Minibinder design against a Planctomycetota DUF1569 domain-containing protein

A tryptophan stands at one end of the binding site on this target, a DUF1569 domain-containing protein from Planctomycetota. It begins a helical stretch rich in aromatic side chains, which leads into a proline-rich loop.

Target sequence: MPVDTAKVEGRRQLKFSTLDDILAELERLNQSKLRTLGNWSPGQILRHLSVPMDWCLDGAKVQAPWYVRLFGWFMKNRFLRNPMPAGFALPEATAKYLVPEETSWEEGLRILRTSIQRLKTESQRHRSPFLGELTREQWDQLHCRHAELHLSFLIPEAV

Starting binder, 67 residues: SDEIYKGMTFNQKFKRAMQLAEEADGAGGDEEEEEDLSEEEKADRRRKREESVKVELLAMAKYAEEQ

Structure prediction before any mutation:
Amino acid sequence: MPVDTAKVEGRRQLKFSTLDDILAELERLNQSKLRTLGNWSPGQILRHLSVPMDWCLDGAKVQAPWYVRLFGWFMKNRFLRNPMPAGFALPEATAKYLVPEETSWEEGLRILRTSIQRLKTESQRHRSPFLGELTREQWDQLHCRHAELHLSFLIPEAV
Amino acid sequence: SDEIYKGMTFNQKFKRAMQLAEEADGAGGDEEEEEDLSEEEKADRRRKREESVKVELLAMAKYAEEQ
């Protein structure tokens, strides 16, 4: 039975100000056995996080419906400044492109580190399929909010 | 319109707003009923559907900001 992620208890409270804060958290998680509170494996979570990072660098292949984009335009600052709600999902026509493939932790970590390195070295950004035009700084904040949400489902366990 | 969001979580409000918007947009795609309409009449129907969706999205967004 899939977990209803909107109702999950015990998620960690994470705050990232920069992309380097994400990397630091990945290094801490890499030193532990991980349990997930959600439906995706730890590796899948990392692969999922890399998708919008790559999309903002390369351009997304998916277009959200106009009313989704209009909503995103109204709510842009809320999504950039506040924690993302657990269990939030875009309509299925858009959300299906965000479901991660089966991915090991090691492969997911390689992928996500690569995406973050690209974010740090490449300057060009494309628009968000959901939130529209974003500056590089706004994109970085969105990636932080996104990572806070998904990494909160990973619980490090003592070895 | 505002009353349909009372008591809902953010996710529930978003889901309901997107459902309503999709129904208004998708229902407006009933091609058989539009078969006899002029291009101007089709454009007018699209504008009215879009305006209805905009009103609903603004109501939801305003209510969500107050949370």

Every structure and outcome here is a computational prediction, and none comes from an experiment. At the start, binder helix 1 meets the target's helical stretch and loop through F10, F14 and M18, while helix 3 lies along target W66, L70, F74 and M75. All mutations are in the binder, and each step is made on the running best, initially the starting design.

The first step is A24->G, and its predicted consequence is weaker binding. A24, in helix 1, has no steady target contact, yet with glycine the binder cannot be placed confidently. The contacts do not explain this, and alanine stays.

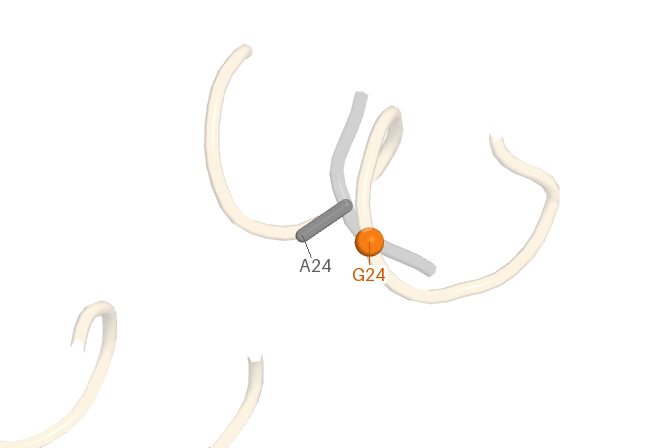
A24->G, with no target residue near enough to draw; close-ups show old side chains in gray, new ones in orange and target residues in blue. Dashes in these pictures mark polar contacts in a single prediction; the text counts only contacts that most of the models share.

F14->M + E50->Q + Q67->M likely makes a poorer binder than the running best. Originally F14 rests against target F71, F88, L90 and P91, E50 lies on target W66, and the binder's loop residue Q67 has no steady partner. The variant has no reliable pose and is dropped. Losing the aromatic ring is a plausible cause, though this step does not isolate it.

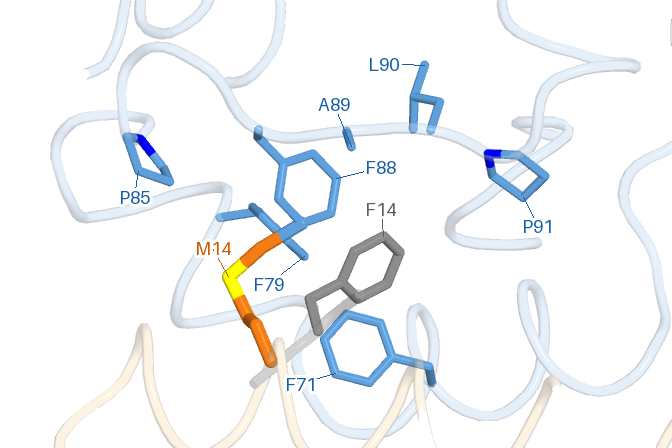
F14->M beside target F71, F88, L90 and P91.

Following Q12->E + R45->K + E50->K, the complex shows essentially unchanged predicted binding. Positions 12 (helix 1) and 45 (helix 3) make no lasting target contact before or after. K50 leans on target W66 as the glutamate did, suggesting that this contact depends more on the side chain's carbon stem than on its charge. The set is not kept.

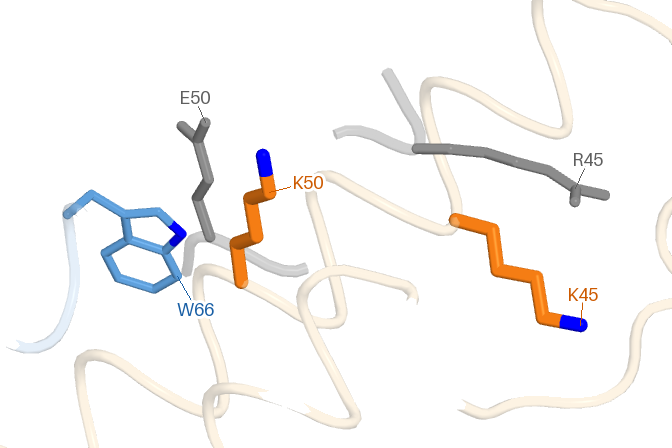
E50->K and R45->K, with target W66.

If the binder takes on K54->E + A64->L + E65->Q, all in helix 3, its engagement with the target will likely be preserved. E54 retains the contact with target L70, and L64 reaches target F71 as well as M75. Q65 hydrogen-bonds to the backbone of target F74, which E65 only grazed, and touches target M75. Binder L57, however, loses target L70. The added contacts bring no net gain, and the running best stands.

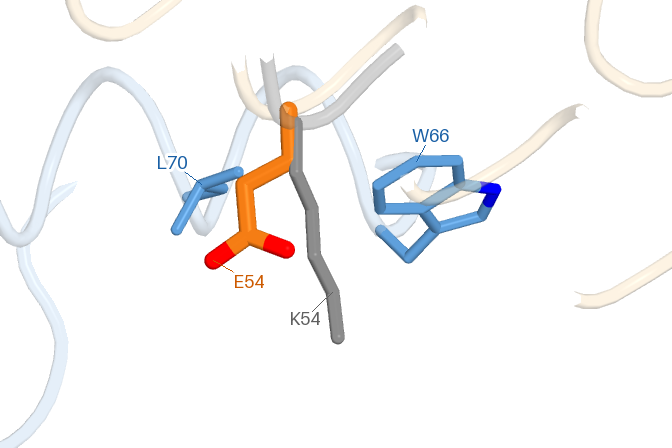
K54->E beside target W66 and L70.

The predicted consequence of D25->E + E50->Q + M60->V is stronger binding, and this becomes the running best. In helix 1, the longer E25 keeps the hydrogen bond to target W66 and the contact with target Y67, and now also lies against the tryptophan. Q50 and V60, in helix 3, hold the existing contacts with target W66 and F71, respectively. Binder E22 gains target Y67, while binder F10 loses target F79 and binder M18 loses target V68 and F71. A closer fit around the tryptophan and tyrosine may help, but no one mutation can be credited.

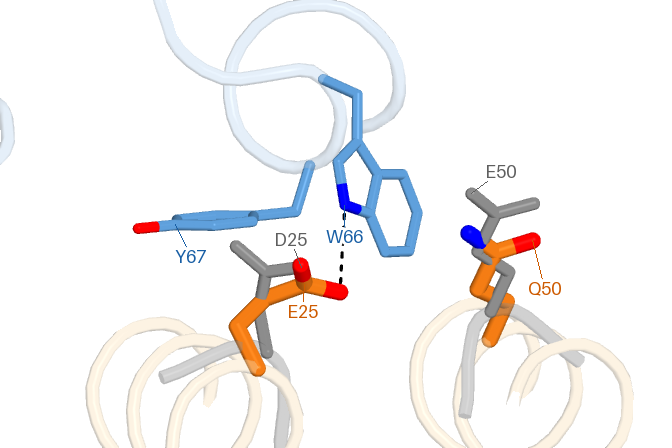
D25->E and E50->Q beside target W66 and Y67.

F14->M alone likely gives a far poorer binder than the running best and is discarded. The phenylalanine sits among target F71, F88, L90 and P91, whereas methionine leaves the binding pose uncertain. With helix 1 seated this way, the patch seems to need a broad, rigid ring.

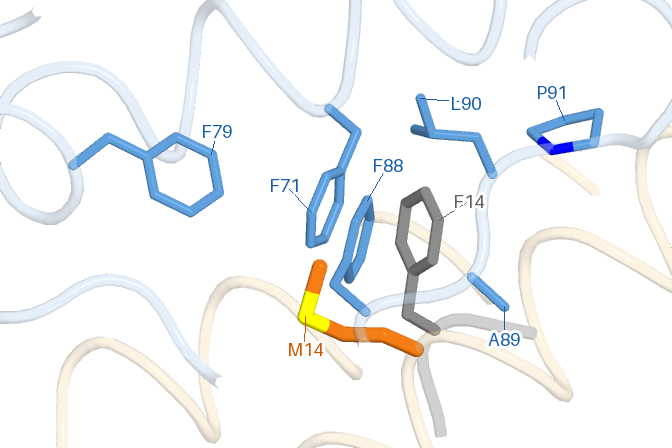
F14->M with target F71, F79, F88, L90 and P91.

Following A24->G, now on the updated binder, the complex shows impaired predicted binding. Neither residue touches the target steadily, so the contacts offer no explanation. Alanine is retained.

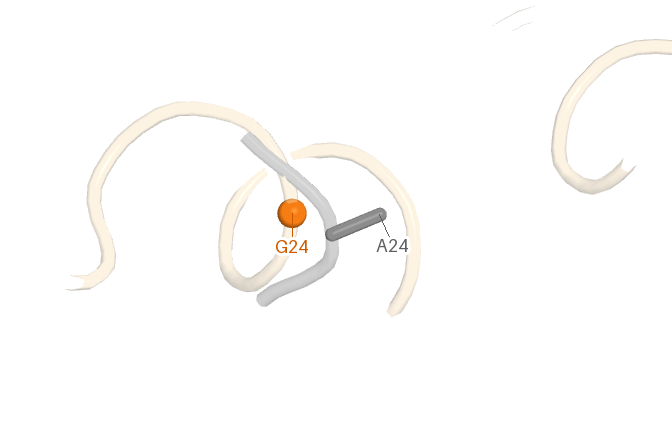
A24->G, with no target residue within drawing range.

If the binder takes on F14->M + A21->I + A24->G, its engagement will likely be enhanced, and this is the new running best. The pose shifts. M14 keeps target F71 and F88 but trades L90 and P91 for M75, F79 and P85. Where A21 rested on target Y67, I21 bonds to that residue through a backbone hydrogen bond and packs against target V68 and P91. G24 just brushes the tyrosine. Binder F10 leaves target F71 and F88 and gains R78, binder A17 gains target F71, binder M18 gains target F88, and binder N11 loses its hydrogen bond to the target A86 backbone.

Two mutations that are unfavorable alone thus belong to a favorable set. The bulkier isoleucine may reseat helix 1 in a way that suits them, although A21->I is never tested by itself.

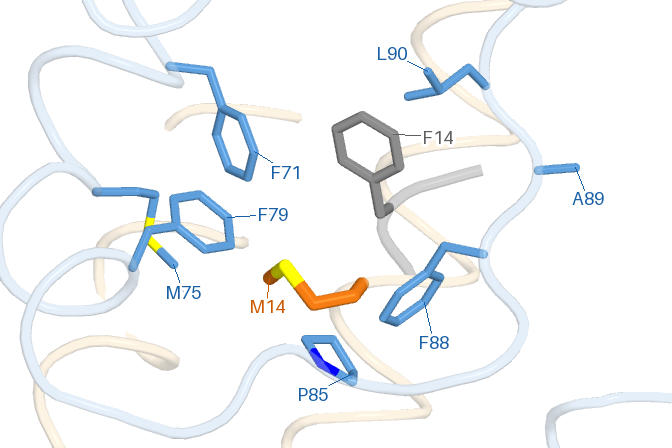
F14->M among target F71, M75, F79, P85 and F88.

The predicted consequence of A61->S is much weaker binding. A61, in helix 3, nestles against target F71 and M75, and the serine variant has no dependable pose. A hydroxyl probably finds no hydrogen-bond partner between these nonpolar side chains. Alanine stays.

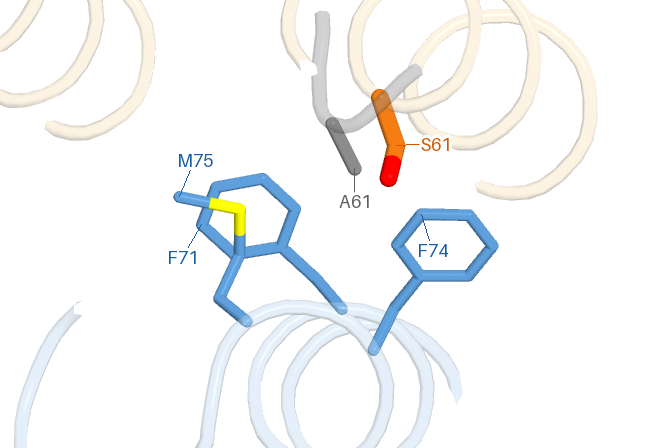
A61->S, overlaid on the earlier design's pose, with target F71, F74 and M75.

K15->Q + E25->D + L58->E likely makes a far poorer binder than the running best, and is not adopted. K15 has no steady contact, but E25 touches target P65 and hydrogen-bonds to target Y67, and L58 in helix 3 covers target L70. The variant cannot be positioned with confidence. Shorter reach at 25 or a charge against the leucine could each be responsible.

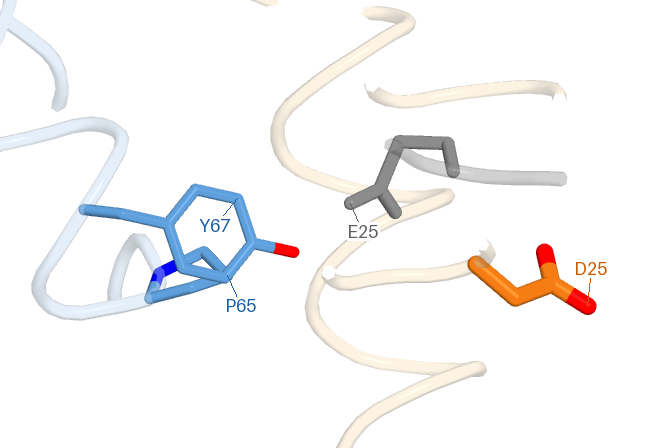
E25->D beside target P65 and Y67.

Following K13->L, the complex shows improved predicted binding, and the mutation is carried forward. Neither side chain at this helix 1 position contacts the target steadily, and binder V60 even loses target F71. Leucine might stabilize the binder's own fold, but the contacts do not account for the gain.

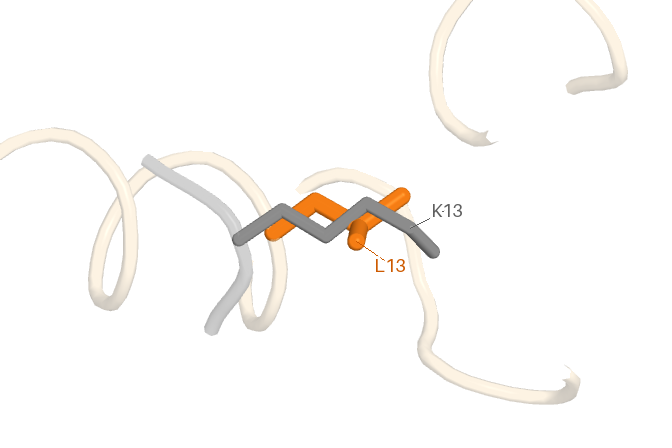
K13->L, with no target residue close enough to show.

If the binder takes on F10->Q, its engagement will likely be severely impaired. F10 packs against target M75 and R78, while glutamine offers only a hydrogen bond to the arginine. Binder M18 loses target G87, and target F74 exchanges binder L58 for A61. The polar bond apparently cannot replace the ring's broad contact, so F10 remains.

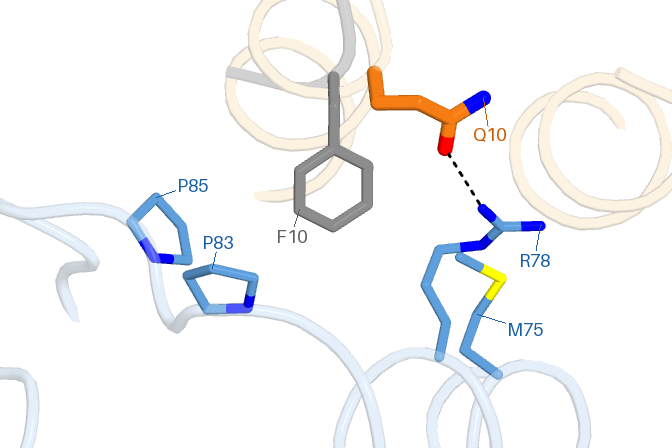
F10->Q near target M75, R78 and P85.

The predicted consequence of F10->Y + N11->D + G24->A is weaker binding, and the set is dropped. Y10 keeps target R78 but swaps M75 for N82, perhaps because its hydroxyl prefers polar surroundings. D11 loses the faint contact N11 had with target P85. A24 packs on target Y67 in place of glycine's backbone hydrogen bond. Binder E25 also loses its backbone bond to that tyrosine, binder K54 loses contact with it, and binder M18 leaves target G87, though V60 regains target F71. Either end of helix 1 could be at fault.

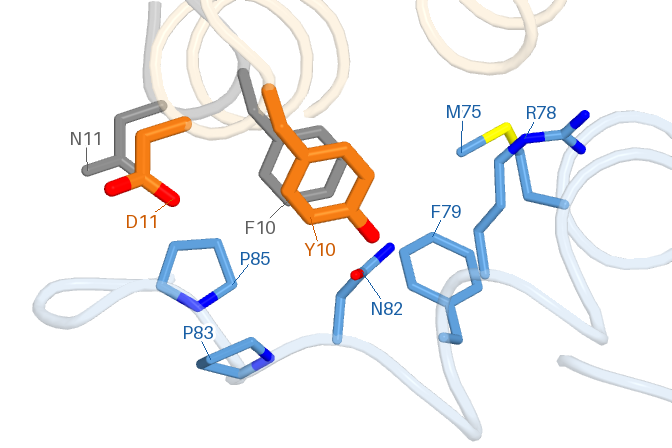
F10->Y and N11->D near target M75, R78, N82 and P85.

A61->E likely gives a far poorer binder than the running best and is rejected. Alanine's methyl group fits against target F71 and M75, but with glutamate no trustworthy pose emerges. As with serine, polarity seems unwelcome here, and size and charge may add to the cost.

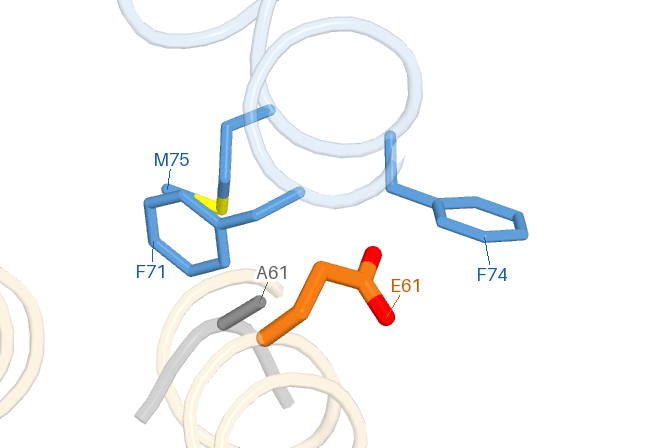
A61->E beside target F71, F74 and M75.

Following Q67->M, the complex shows improved predicted binding, giving a new running best. Both side chains at the binder's last position only skim target R78. Binder V60 regains target F71, while binder M14 loses it and binder E25 loses target P91. These small rearrangements do not clearly explain the gain.

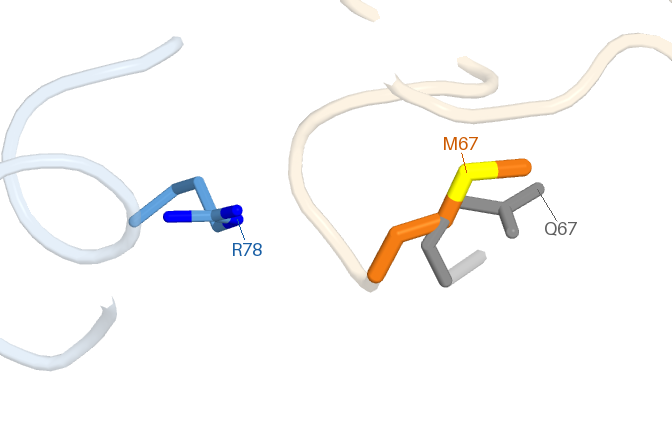
Q67->M near target R78.

If the binder takes on F10->Y + E25->I + M67->Y, its engagement will likely be greatly impaired. Y10 holds target R78 and gains N82 but gives up M75 and P85. I25 keeps the backbone hydrogen bond to target Y67, loses glutamate's other bond to it, and moves from target P65 to P91. The binder's new Y67 makes backbone hydrogen bonds with target R81 and N82, as does binder E65 with target R78. These additions seem not to offset the losses at 10 and 25, and the set is not kept.

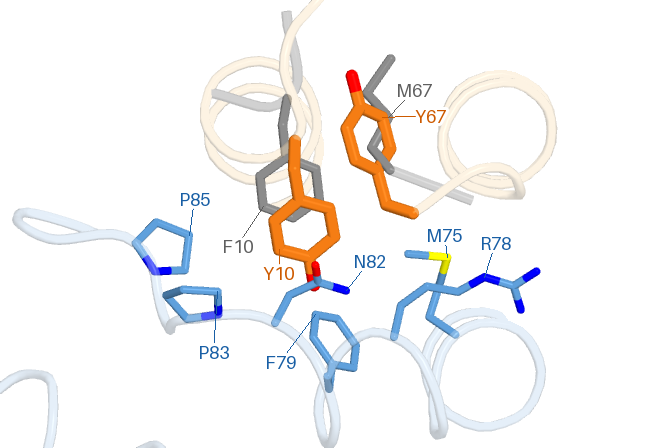
F10->Y and M67->Y near target M75, R78, N82 and P85.

The overall best carries K13->L + F14->M + A21->I + A24->G + D25->E + E50->Q + M60->V + Q67->M. It is predicted to bind far better than the start, with a confidently modelled interface.

Final binder: SDEIYKGMTFNQLMKRAMQLIEEGEGAGGDEEEEEDLSEEEKADRRRKRQESVKVELLAVAKYAEEM

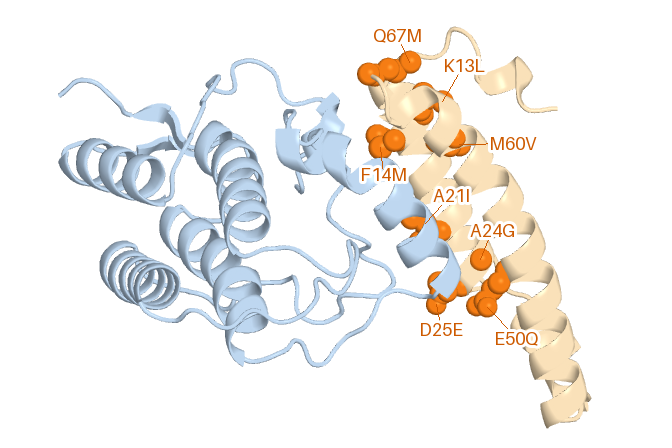
The final complex, with the target in pale blue, the binder in pale orange and side chains that differ from the start as orange spheres.

The predictions favor a mostly nonpolar binder face with hydrogen bonds at the target's W66 and Y67 end. In helix 1, that means phenylalanine at 10 against target M75, R78 and P85, and hydrophobic M14, M18 and I21 against target F79, F88 and V68. G24 and E25 hydrogen-bond to target Y67. M14 and G24 are favored only in the combination with I21. In helix 3, Q50 bonds to target W66, while L57, L58, V60, A61 and A64 cover target L70, F71, F74 and M75, with a small nonpolar side chain favored at 61. L13 and M67 help for reasons the contacts leave open.

The clearest things to avoid are serine or glutamate at 61 and glutamine at 10. Tyrosine at 10, aspartate or isoleucine at 25 and glutamate at 58 are suspect, though the mutations to them appear only in combinations. The predictions do not favor trading hydrophobic packing for extra hydrogen bonds.